Scientist: The target is a thiol-disulfide isomerase or thioredoxin from Paenibacillus: MSNLDHSILSAGSNYPLDLLGLPTESEKIRLVCAVSLSCGHCLRLMPELKMFNESSPFEFLLITNGSEEDNEVVREQLGYNFHLISFADRPFVDIGIGGTPQTYFIDTRGKVISYKAIRQVNDLLDLWKEGDEIARSRSLS

The starting minibinder is: GEEETEKERRRRILKYKLIVIKTFFKYAKENNVDIDIEDFIYFIEIVLEKIEDGKLDDEEMIRFIERVFRKFRRFIKRKRQ

This is the structural model for those sequences.
């Protein structure tokens, strides 16, 4: 096997939450989803995120490569009620994102639980189930 | 009119892109059509490329979006058959 993605952050490693202006520790597990505002797959996904977030027990964080002003247009048009973080001045590889849309599942200590490239909202649900299974497995052992 | 800055133009283009995506997605959902994601992206990418050009005023852009949406609706109707 020789297809390692050098930008991917391994399970158990620290997620660079400080680059997002976020604390390392949190009361809630966090889903960090990165999208490009010029990516067709990202734009197709984005209308579904409002409903997904409303049903989520986790903290959902949407990272865009747009400015704060661009993010406000997104929030207005799509009716979002959750945080959008602008990551416009640095490449997404700095936060472990080699392609978009892509999501990390991060525990309360800022450690990566799992990650998934996202093509549709169901991929977020799959990531959620996989991460929850990992978390339950750790608590039962 | 007043001249539009590059930043204002980019945000206006982003606004139209989001309106198109929202509208097409809503129509498909309302008609209970499970669109293959590659077909959906095909329609969206064609529209987004025209919008990115940014040469249309608001009225022209709305008319363009309506023309593309009519084609999308015909595609959806064929899928329902």

Colleague: All structures and binding effects here come from computer prediction, not laboratory measurement.

Scientist: The first trial combines L14Q, K17N, I19V and F25K in the binder's first helix. Is the prediction better, worse or a tie?

Colleague: Worse. The binder shifts pose. Gln14 hydrogen-bonds to target Asp70 and Asn17 to target Leu37's backbone, but position 14 leaves target Val73, and position 19 leaves target Gln77. Lys25 meets Gln77 instead of the target's Arg44, Pro47 and Glu48. The new polar contacts may not repay the lost packing.

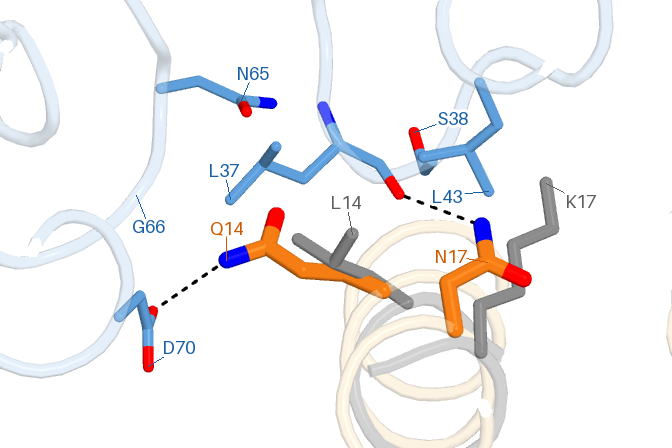
L14Q and K17N near target Leu37, Ser38 and Asp70, with the old binder overlaid on the new pose (old side chains gray, new orange, target blue). Only one of the repeated predictions is pictured each time, with dashes for its possible hydrogen bonds; the text goes by what most predictions agree on, which may be fewer bonds.

Scientist: Is K15A expected to help binding, hinder it, or neither?

Colleague: Hinder it. Ala15 still touches target Gln77, but binder Leu18 loses target Leu78. Lysine's long side chain may help seat the helix.

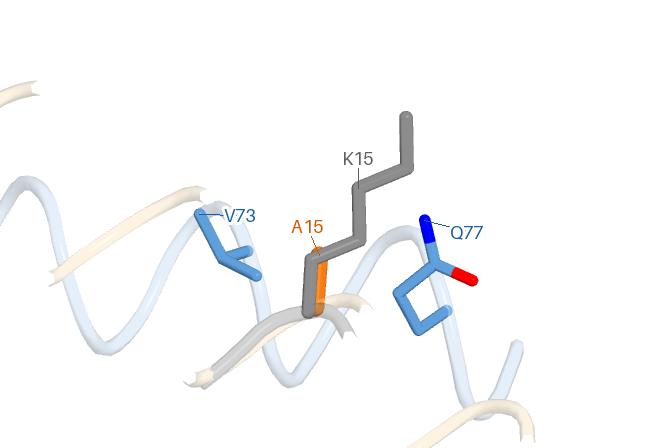
K15A beside target Val73 and Gln77.

Scientist: What does R11N do to predicted affinity?

Colleague: Lowers it. Arg11 lies against target Glu69 and Val73, while the shorter asparagine reaches only Val73. Binder Arg10 gains a salt bridge to target Asp70, apparently without making up the loss.

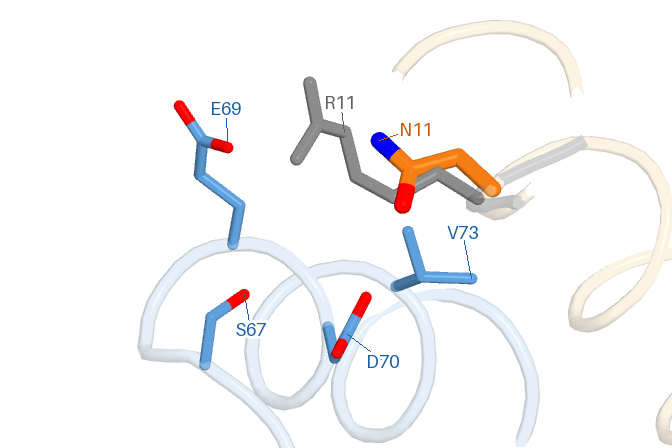
R11N near target Glu69, Asp70 and Val73.

Scientist: How does I35V fare against the incumbent, our best design so far?

Colleague: About equally in the prediction, so it isn't kept. Neither side chain at this binder loop position touches the target consistently.

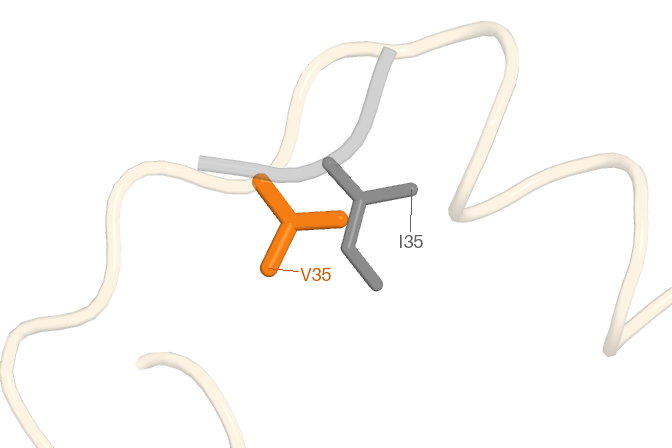
I35V, with no target residue close enough to draw.

Scientist: How would you tag R11L: better, worse or tie?

Colleague: A predicted tie, also set aside. Leu11 keeps target Glu69 and trades Val73 for Asp70, while binder Lys7 and Arg10 form salt bridges with Glu69 and Asp70, respectively. Position 11 seems to need reach to Glu69 more than charge.

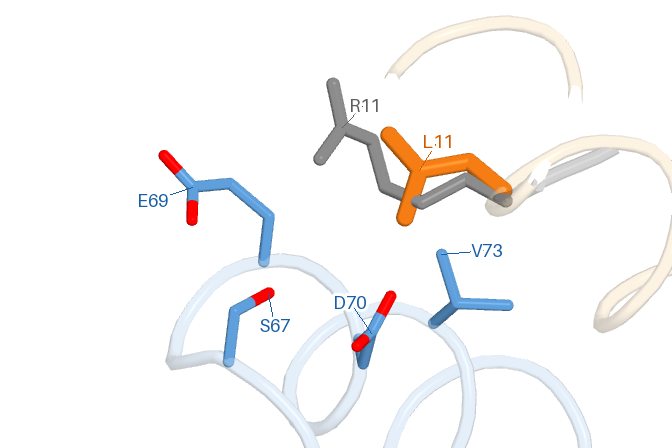
R11L near target Glu69, Asp70 and Val73.

Scientist: What's the verdict on L14Y, F25Y, F40Y and I41P together?

Colleague: A major predicted hindrance, with no reliable placement on the target. The original residues all make contacts, including second-helix Phe40 with target Arg44 and Ile41 with target His41. Tyrosine might crowd the interface, or proline distort that helix; this trial can't separate them.

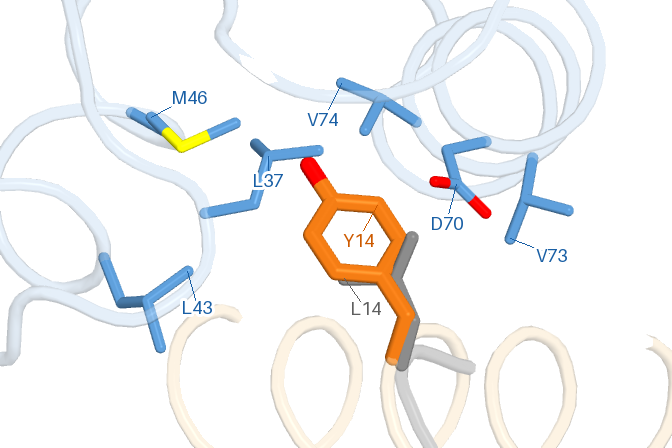
L14Y near target Leu37, Asp70 and Val73.

Scientist: How does affinity respond to R11Y, L14Y, L18P and I37L?

Colleague: It's predicted to fall sharply, and the pose becomes uncertain. Binder Leu18 normally nestles among target Val73, Val74, Gln77 and Leu78. Proline could disrupt both that packing and the helix, though the other mutations may contribute.

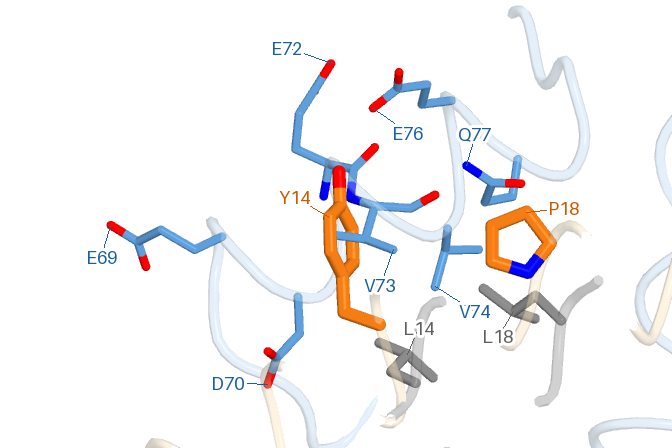
L18P and L14Y overlaid on the earlier pose, near target Asp70, Val73 and Gln77.

Scientist: How does L18R alone compare with the incumbent?

Colleague: It fares far worse computationally, with no trustworthy pose. Arginine probably forces a long, charged group into the largely hydrophobic patch that leucine fills.

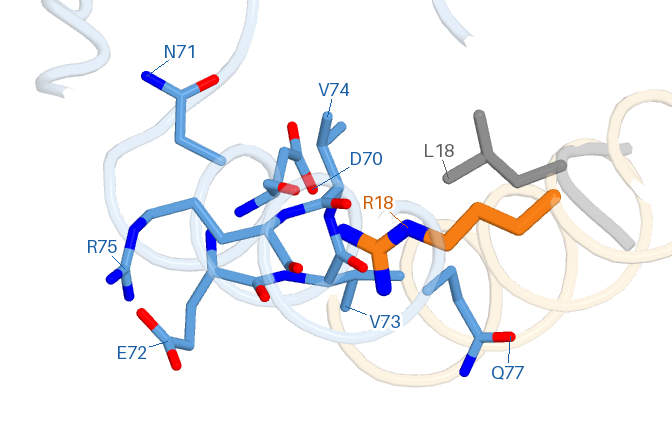
L18R overlaid on the earlier pose, near target Val73, Val74 and Gln77.

Scientist: Better, worse or tie for R11L, Y27L, I35V and D58N?

Colleague: Predicted better, making this the incumbent. Leu11 and the Lys7 and Arg10 salt bridges behave as with R11L alone. Val35's backbone now hydrogen-bonds to target Arg44, although binder Leu14 loses target Leu37. Positions 27 and 58 make no lasting target contact before or after. R11L and I35V each tied separately, so no single mutation earns the credit.

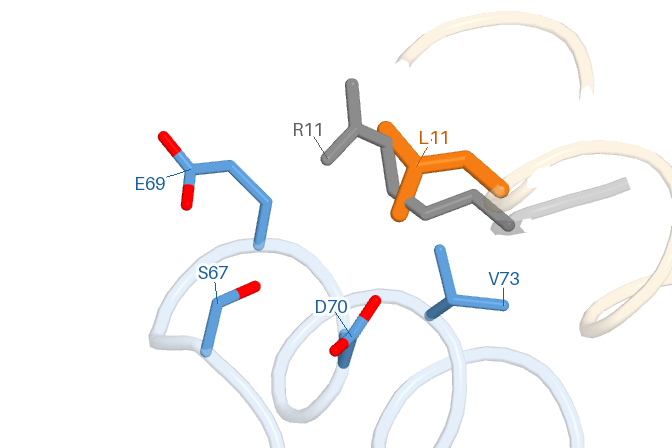
R11L beside target Ser67, Glu69, Asp70 and Val73.

Scientist: Do K7S, L18Y, I19V and F40L help or hinder?

Colleague: They're predicted to hinder badly, leaving the docking unresolved. Serine can't replace Lys7's salt bridge to target Glu69, tyrosine may overfill Leu18's site, and leucine may cover target Leu43 and Arg44 less well than Phe40.

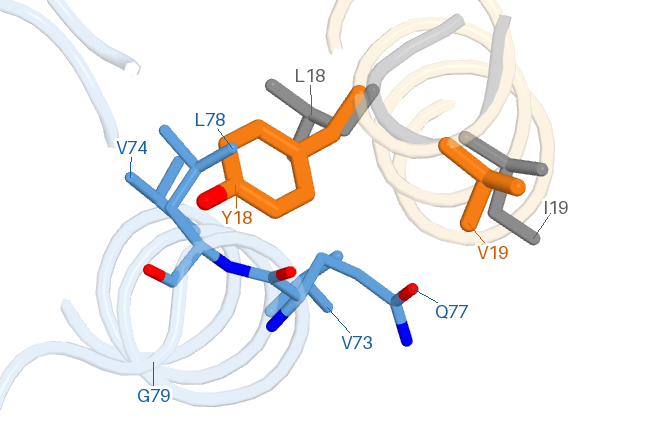
L18Y and I19V overlaid on the earlier pose, near target Val74, Gln77 and Leu78.

Scientist: What happens to affinity with R10N, L14F, L18K and V35I?

Colleague: The expected affinity drops steeply, and no dependable pose emerges. Asn10 lacks the charge to pair with target Asp70, and Phe14 adds bulk by target Val73. Lys18 may repeat arginine's trouble, but it isn't isolated here.

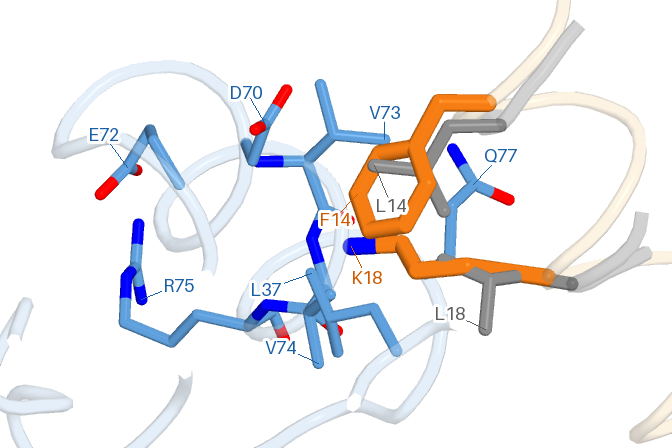
L18K and L14F overlaid on the earlier pose, near target Asp70, Val73 and Val74.

Scientist: How do K15Y, K22E, F25L and F40L fare together?

Colleague: Far worse in the prediction, without a convincing pose. Binder Lys22 donates a hydrogen bond to target Gln77's backbone, which glutamate can't ordinarily do. The other mutations alter residues touching target Gln77, Pro47, Leu43 and Arg44, so the cause is unclear.

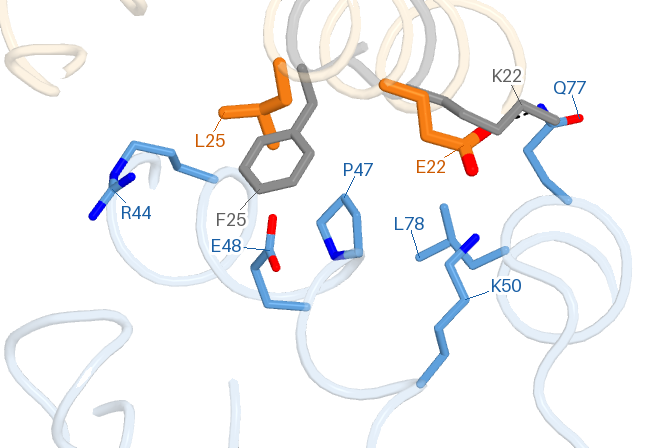
K22E and F25L near target Pro47, Glu48 and Gln77.

Scientist: Which tag does F25V get?

Colleague: Predicted better, and it becomes the incumbent. By now Phe25 rests only on target Pro47, and valine preserves that contact. The ring seems unnecessary, though the contacts don't explain the gain.

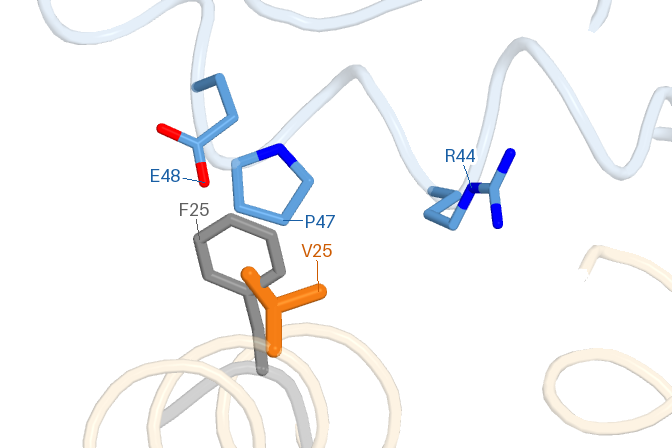
F25V beside target Arg44, Pro47 and Glu48.

Scientist: Are R10Y, K15E, L18I and V25P a help, a hindrance, or neither?

Colleague: Neither, as modelled, so the incumbent stays. Tyr10 only grazes target Asp70, and Pro25 leaves target Pro47. Binder Lys29 loses its salt bridge to target Glu48, and Val35 its bond to target Arg44. However, Ile18 retains target Val74, Gln77 and Leu78, binder Glu15 and Lys22 hydrogen-bond to Gln77, and binder Lys17 bonds to target Leu37's backbone. Gains plausibly offset losses.

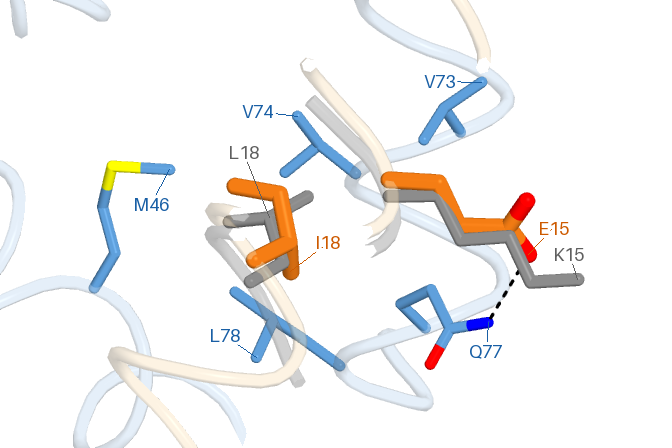
L18I and K15E near target Val73, Val74, Gln77 and Leu78.

Scientist: What does E49D do to affinity?

Colleague: It's predicted to lower it. Neither residue steadily contacts the target, so the interface offers no explanation. Aspartate's weaker helix preference might unsettle the binder's second helix.

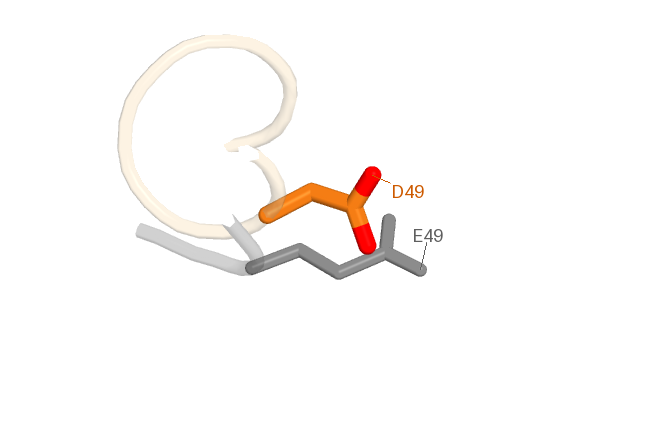
E49D, with no target residue near enough to show.

Scientist: And how does K17I fare against the incumbent?

Colleague: Far worse, by prediction. Lys17 only brushes target Leu37 and Leu43. Isoleucine settles against Leu43, but binder Phe40 loses that residue and Val35 loses its bond to target Arg44. The branched side chain may displace its neighbors.

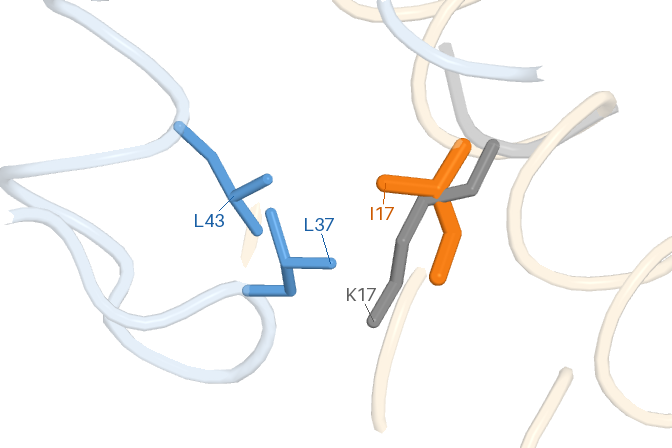
K17I beside target Leu37 and Leu43.

Scientist: Which design is best overall?

Colleague: The one carrying R11L, F25V, Y27L, I35V and D58N, predicted to be far better than the start, with a confidently modelled interface: GEEETEKERRLRILKYKLIVIKTFVKLAKENNVDVDIEDFIYFIEIVLEKIEDGKLDNEEMIRFIERVFRKFRRFIKRKRQ

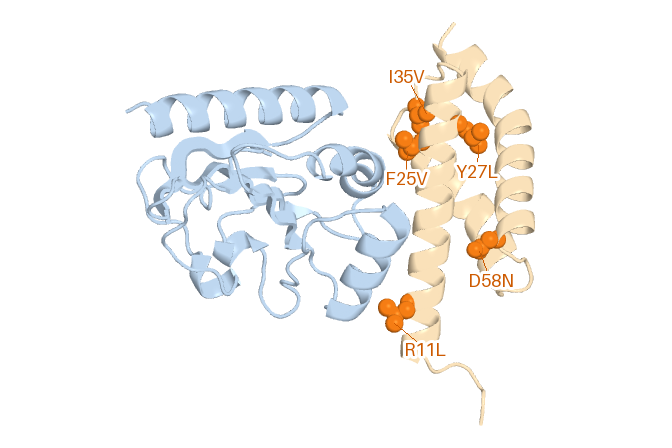
The final complex, with the target pale blue, the binder pale orange and mutated side chains as orange spheres.

Scientist: What does this target want from a binder?

Colleague: The predictions favor a first helix with leucine at 18 against target Val73, Val74, Gln77 and Leu78; isoleucine is tolerated in one combination. Binder Leu11 and Leu14 extend that packing toward target Asp70, while Ile21 and a compact Val25 cover target Pro47.

Around this core, the favored design pairs binder Lys7, Arg10 and Lys29 with target Glu69, Asp70 and Glu48, respectively, and sets Lys15 and Lys22 against target Gln77. Binder Phe40 and Val35's backbone hold target Arg44, while Ile37 meets target Gly40 and His41.

The predictions argue against arginine at binder position 18, isoleucine at 17, asparagine at 11, alanine at 15 and aspartate at 49. Aromatics at 14 or 18, and lysine or proline at 18, also look risky, though they appear only alongside other mutations.